Mutating a helical minibinder against an AAA family ATPase

How does a small protein hold on to a surface that is both greasy and acidic? This site on an AAA family ATPase from Caldilineaceae mixes exposed hydrophobic side chains with glutamates, mostly on helices. A binder must cover the former without stranding the charges of the latter.

The target sequence is MTGKVILIAGPAGVGKTTTAQRIAQNAGWVLISEDDAWVTIKAGHPAEEPRTPEEEAIVQAQTLAQIEREVAAGNNVVLEFILYRNPPLPVIFYREELLARCIEVITRLLRASDDAIWARKQRRGWQWDRDETAQRAHARHQLSCLDSDYFEDGWIIDSTALSAEEFYQRHFAALVASA

The 71-residue binder starts as KKKKKKKRLKIYYKIQIEMILKAIKKFNPKAYPEIKKEAKKLQKKVKKGDFSKPFRKKFSYLLRLLLSKLN

The two are predicted to dock like this:
């Protein structure tokens, strides 16, 4: 297996999707968004329904199988997903299972200030982002999940003061060029 | 650092195996006894802190078994 995988995790609104899209567009990596699997498993249910352990197991197994198929086909993959747990079980799952398969995995956790995340959520205009108090509490919780001893030095990168292009050029352009 | 990493992996795999068991119990209970037998073998290795290549191969097999039983 010759393909590489970049894992991009972090709070909702931190710029994960934009970054992953730039990797796909500029370097031709296959973009996988865990949210697509979540939309499927929640079909017929409100988006705000809690994610259950049963659903997490299915989504993780399905997403890993999708990554394996792309890598076996010779593709590089960028997977983006939300960080909402400490310990960061989904990050551990994808990284440990990919390493067990002898697939090169690069892990990056995106951070931004509370105010930057709030401003970015306001620009995208999602209906779930109306309640500022609730949304700031969600962001603070998800940001707190970055405080994990599983994460190594250099994995956490800050997007607060950078445009999407500056952030991509600083943190990802060289990584994907070596592929 | 090795002792701290092994403790993290024990907690991680314990939870992951339990999540897999919950999924099959809910969505294909007929397959639950079979998957539980395989999961118990892995749970014994988790308690010992055995995360070697054979363990990781069996865990990967458990994931594929989960998917095959939910189709």
């Amino acid at each position: 297996m010759t393909g590489k995988v970049i894992l991009i995790a972090g709070p909702a609104g931190v710029g994960k999707t934009t970054t992953a899209q730039r990797i796909a567009q500029n370097a031709g990596w296959v973009l996988i968004s865990e949210d697509d699997a979540w939309v499927t498993i929640k079909a017929g249910h409100p988006a705000e329904e809690p994610r259950t352990p049963e659903e997490e197991a299915i989504v993780q197994a399905q997403t890993l199988a999708q990554i394996e198929r792309e890598v076996a086909a010779g593709n590089n993959v960028v997977l983006e997903f939300i960080l909402y747990r400490n310990p960061p079980l989904p990050v551990i799952f994808y990284r440990e299972e990919l390493l067990a398969r002898c697939i090169e995995v690069i892990t990056r956790l995106l951070r931004a200030s509370d105010d930057a995340i709030w401003a970015r959520k306001q620009r995208r205009g999602w209906q779930w982002d109306r309640d500022e108090t609730a949304q700031r509490a969600h962001a603070r919780h998800q940001l707190s999940c970055l405080d994990s001893d599983y994460f190594e030095d250099g994995w956490i990168i800050d997007s607060t003061a950078l445009s999407a292009e500056e952030f991509y050029q600083r943190h990802f352009a060289a990584l994907v060029a070596s592929a | 650092k090795k002792k701290k990493k092994k403790k993290r992996l024990k907690i991680y795999y314990k939870i992951q195996i339990e999540m897999i068991l919950k999924a099959i119990k809910k969505f294909n209970p007929k397959a639950y006894p079979e998957i539980k037998k395989e999961a118990k073998k892995l749970q014994k290795k988790v308690k010992k802190g055995d995360f070697s290549k054979p363990f990781r191969k069996k865990f990967s097999y458990l994931l594929r078994l989960l998917l095959s039983k939910l189709n």

All structures and outcomes here are computed, and none has been confirmed by experiment. Each variant is made from the best design so far, called the parent, and compared with it.

Could isoleucine in place of Ala23, with tyrosine in place of Phe27, cost the binder some grip, given that both old residues meet target Ile58 in the first helix and Ala23 also meets Glu54? Yes, the predicted grip loosens greatly, and no reliable pose emerges. Added bulk may crowd this patch, though either mutation could be responsible.

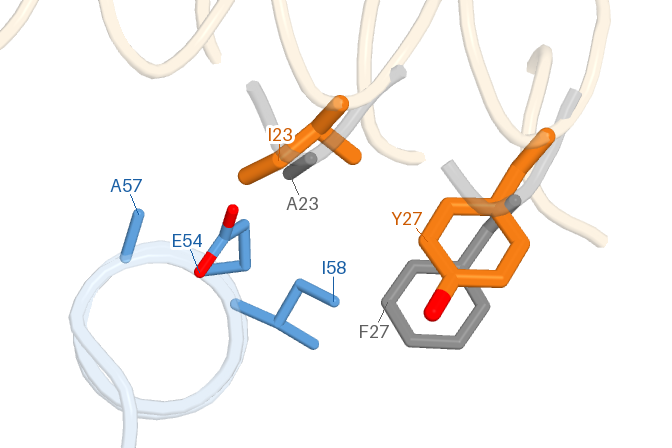
Isoleucine for Ala23 and tyrosine for Phe27 near target Glu54 and Ile58, with old side chains gray, new ones orange and the target's blue. Throughout, dashed lines are the polar contacts of just the one model drawn; the text follows the consensus of the predictions, so the two can differ.

Would swapping the parent for a variant with leucine in place of Ala23 and valine in place of Leu63, a third-helix residue resting on target Phe93 and Glu97, improve our hit? No, a large setback is predicted, with no trustworthy pose. Leucine may be too big beside target Ile58, or valine too short to reach Phe93.

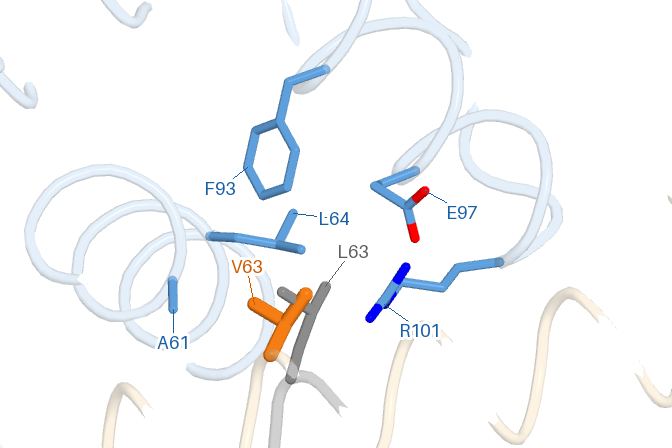
Valine for Leu63 near target Phe93 and Glu97, with the variant laid onto the parent's pose.

Does glutamine in place of Arg56, which forms a salt bridge with target Glu96 and touches Ala100, favour binding or disfavour it? Neither, the prediction suggests, so the parent stays. Glutamine keeps only the Ala100 contact, implying that the bridge is dispensable.

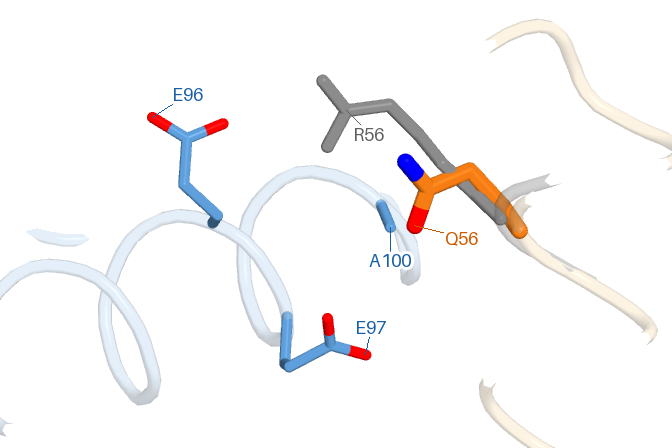
Glutamine for Arg56 near target Glu96 and Ala100.

Should aspartate in place of Ile15, which leans on target Leu89, and glutamine in place of Lys26, which lies against target Glu54, go into affinity maturation? No, together they are predicted to undermine binding severely, and the pose becomes uncertain. A carboxylate against leucine is a plausible cause, but the pair also removes a positive charge beside a glutamate.

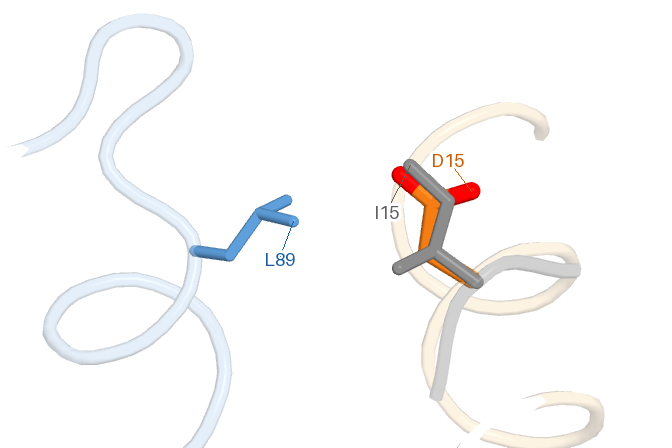
Aspartate for Ile15 near target Leu89.

Is the binder worse with valine in place of Ile20, which grazes target Ala57, and methionine in place of Leu63, the neighbour of target Phe93 and Glu97? Yes, it is predicted to bind far worse. Valine still grazes Ala57, methionine keeps Phe93 but trades Glu97 for Ala61, and binder Ser60 gains a hydrogen bond to Glu97. These modest shifts do not explain so large a loss.

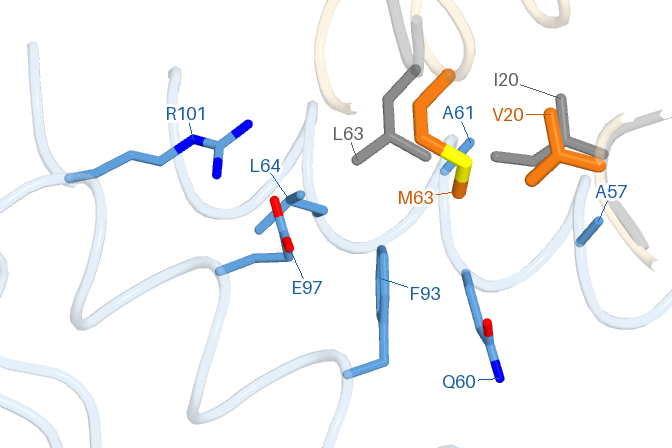
Methionine for Leu63 and valine for Ile20 near target Ala57, Ala61, Phe93 and Glu97.

How does the binder fare with leucine in place of Tyr12, which covers target Ile92 and Phe93, and asparagine in place of the barely engaged Ile20? It fares much worse in the prediction and finds no convincing pose. Asparagine may disturb the binder's own packing, or leucine may fit poorly; the two cannot be separated.

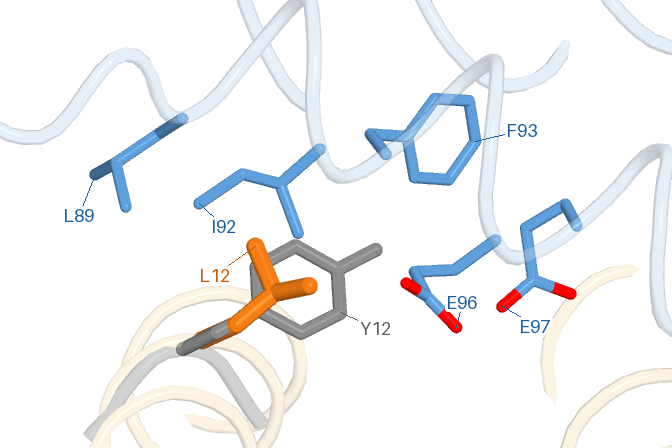
Leucine for Tyr12 near target Ile92 and Phe93, with the variant laid onto the parent's pose.

Could lysine in place of Met19, which spans target Pro53, Glu56 and Ala57, weaken the binder's hold? Yes, the modelled hold loosens. Lysine keeps Pro53 and Ala57, forms a salt bridge with Glu56 and hydrogen-bonds to target Gln60, but binder Gln16 leaves target Phe93. The new polar links may not repay that lost packing.

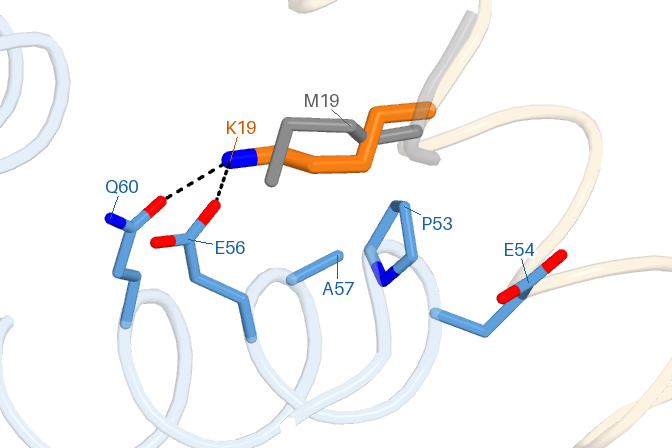
Lysine for Met19 near target Pro53, Glu56, Ala57 and Gln60.

Would glutamine in place of Ser60, a hydrogen-bond partner of target Arg101, improve on the parent? No, the predicted change is lateral, and serine stays. Glutamine rests against Arg101 without the bond, and binder Met19 loses target Ala57. Neither lost contact appears essential.

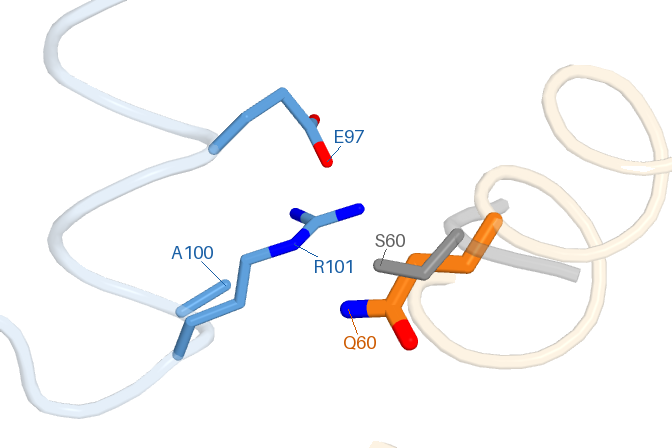
Glutamine for Ser60 near target Arg101.

Does histidine in place of Leu63, on target Phe93 and Glu97, help or hinder binding? It hinders it greatly in the model, leaving no dependable pose. Every replacement of Leu63 so far accompanies a large loss, and this one stands alone, suggesting that the spot suits leucine's shape and greasiness.

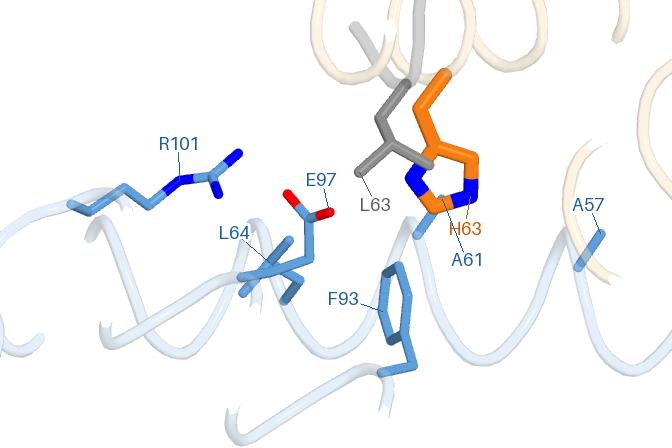
Histidine for Leu63 near target Ala61, Phe93 and Glu97.

Does asparagine in place of Tyr12, over target Ile92 and Phe93, belong in a maturation round? No, it is expected to damage binding badly, and the binder finds no settled placement. A small polar amide is probably poor cover for these hydrophobic residues.

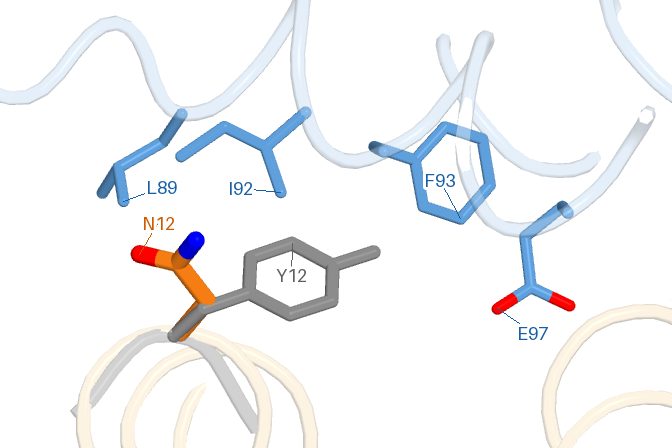
Asparagine for Tyr12 near target Ile92 and Phe93, with the variant laid onto the parent's pose.

Is the binder worse than its parent with phenylalanine in place of Arg56, the partner of target Glu96 and Ala100? Yes, predicted binding is far worse. The ring touches only Ala100. Glutamine gave up the same salt bridge harmlessly, so the ring may sit awkwardly in this parent, though the contacts do not show why.

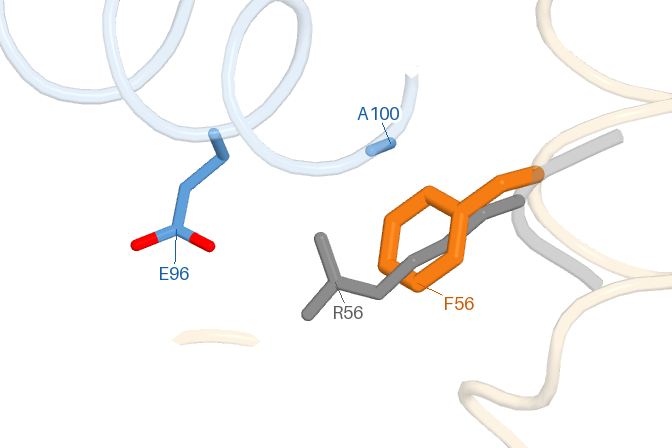
Phenylalanine for Arg56 near target Glu96 and Ala100.

How does tyrosine in place of Leu66, which sits against target Ala57, compare with the parent? It fares far worse by prediction, with no credible pose. Alanine lets a neighbouring helix come close, which may leave no room for a long, rigid ring.

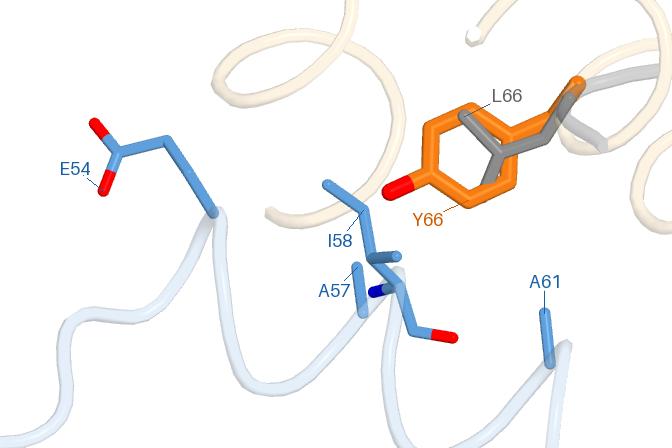
Tyrosine for Leu66 near target Ala57 and Ile58, with the variant laid onto the parent's pose.

Could leucine in place of Met19, on target Pro53, Glu56 and Ala57, plus arginine in place of Lys22, on target Glu54, cost some grip? Yes, the computed grip slackens. Arginine adds a salt bridge to Glu54, but leucine reaches only Pro53, and binder Gln16 loses both target Phe93 and its hydrogen bond to target Gln60. As with lysine at 19, unseating Gln16 may be the cost.

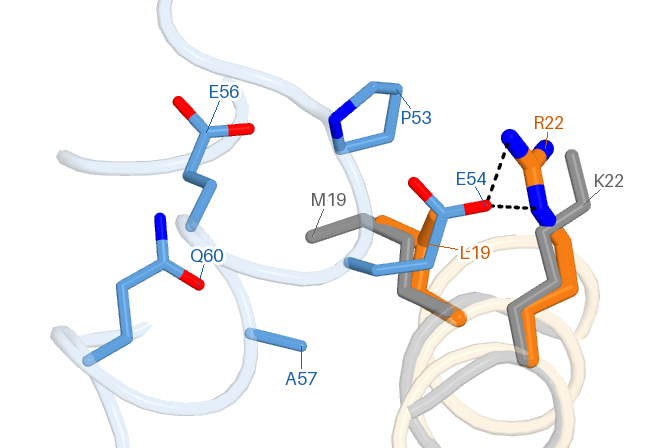
Leucine for Met19 and arginine for Lys22 near target Pro53, Glu54, Glu56 and Ala57.

Would asparagine in place of both Lys4 and Leu9, which touch target Asp149 and Glu96 respectively, make a better hit? No, a setback is predicted. Neither asparagine holds a steady contact, so the start of the first helix probably benefits from longer side chains at one or both positions.

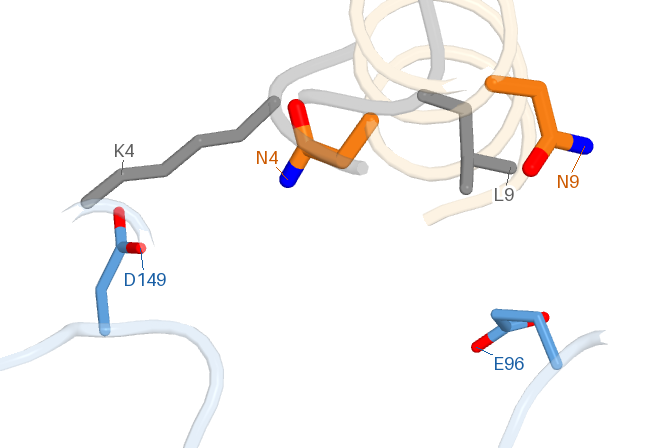
Asparagines for Lys4 and Leu9 near target Asp149 and Glu96.

Does leucine in place of Arg8, which only brushes Asp149 and Tyr150 in a target loop, favour binding or disfavour it? It favours predicted binding, and this variant becomes the parent. Leucine nestles against target Pro87, Ile92, Asp149 and Tyr150, and binder Tyr12 gains target Leu89. The added hydrophobic packing seems to outweigh binder Lys5 coming near the like-charged target Arg95.

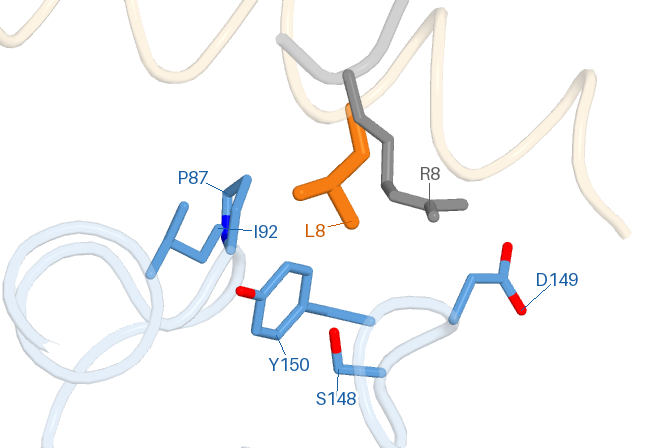
Leucine for Arg8 near target Pro87, Ile92, Asp149 and Tyr150.

Should valine in place of Tyr13, which skims target Glu96 and Glu97, join Leu8 in affinity maturation? No, it is predicted to undermine binding. Valine has no steady contact, and the third helix rearranges its hold: among other shifts, binder Phe59 loses target Glu97 and binder Leu66 loses target Ala57. Despite gains elsewhere, this suggests that tyrosine helps position the helices.

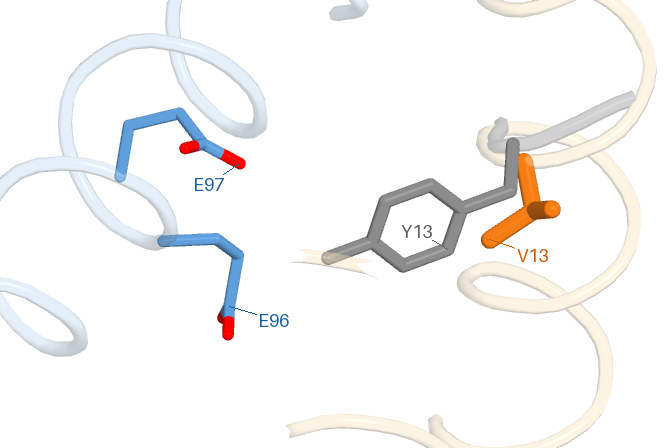
Valine for Tyr13 near target Glu96 and Glu97.

Is the binder worse with valine in place of Tyr12, now on target Leu89, Ile92 and Phe93, and phenylalanine in place of Arg56, bridged to target Glu96? No, it is predicted to bind better, and both mutations join Leu8 in the parent. Valine keeps Leu89 and Ile92, while phenylalanine lies across Glu96, Glu97 and Ala100. Binder Lys4 and Lys5 form salt bridges with target Asp149 and Glu96, and binder Tyr13 hydrogen-bonds to Glu97, although Leu8 leaves target Pro87 and Ile92.

The same phenylalanine alone was a large loss in the earlier parent, so its effect may depend on its surroundings. Perhaps the smaller residue at 12 lets the helices settle differently, but neither mutation can take the credit alone.

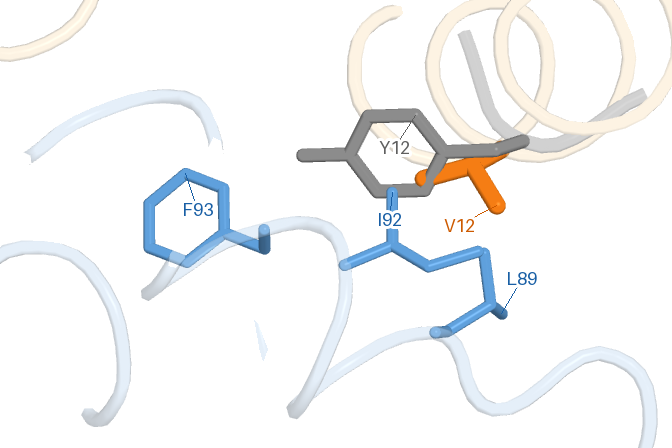
Valine for Tyr12 near target Leu89, Ile92 and Phe93.

How does glutamine in place of Met19, still across target Pro53, Glu56 and Ala57, fare against this parent? About equally in the prediction, so methionine stays. Glutamine keeps Pro53 and hydrogen-bonds to Glu56, perhaps offsetting the lost packing, and binder Gln16 keeps its contacts.

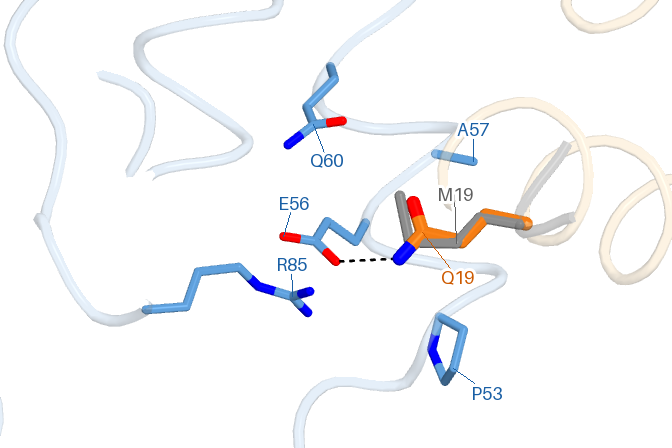
Glutamine for Met19 near target Pro53, Glu56 and Ala57.

The best design overall carries Leu8, Val12 and Phe56. It has a confidently modelled interface and is predicted to bind better than the starting design.

Its sequence is KKKKKKKLLKIVYKIQIEMILKAIKKFNPKAYPEIKKEAKKLQKKVKKGDFSKPFFKKFSYLLRLLLSKLN

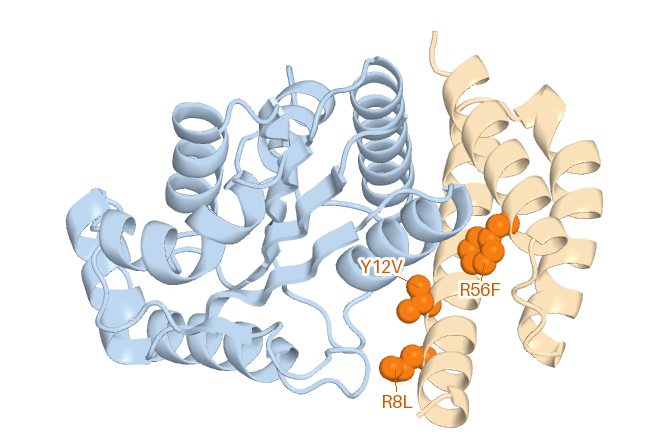
The whole final complex, with the target pale blue, the binder pale orange and the side chains that differ from the start as orange spheres.

What does this target want from a binder? The predictions favour hydrophobic side chains along the first helix: leucine at 8 against the target's Asp149 and Tyr150 loop, and valine at 12 and isoleucine at 15 over target Leu89 and Ile92. Valine has support only alongside Leu8 and Phe56, just as phenylalanine at 56 has only alongside Leu8 and Val12. In the third helix, they favour leucine at 63 on target Phe93 and at 66 on target Ala57.

Among the polar contacts, the favoured design has Lys4, Lys5 and Tyr13 meeting target carboxylates and Gln16 bonded to target Gln60. Position 19 accepts methionine or glutamine, and position 60 serine or glutamine. The predictions argue against asparagine at 12, valine at 13, lysine at 19, histidine at 63 and tyrosine at 66 and, on evidence from paired mutations only, against bulk at 23 or an acid at 15. An extra salt bridge does not by itself ensure better predicted binding, particularly when nearby packing is lost.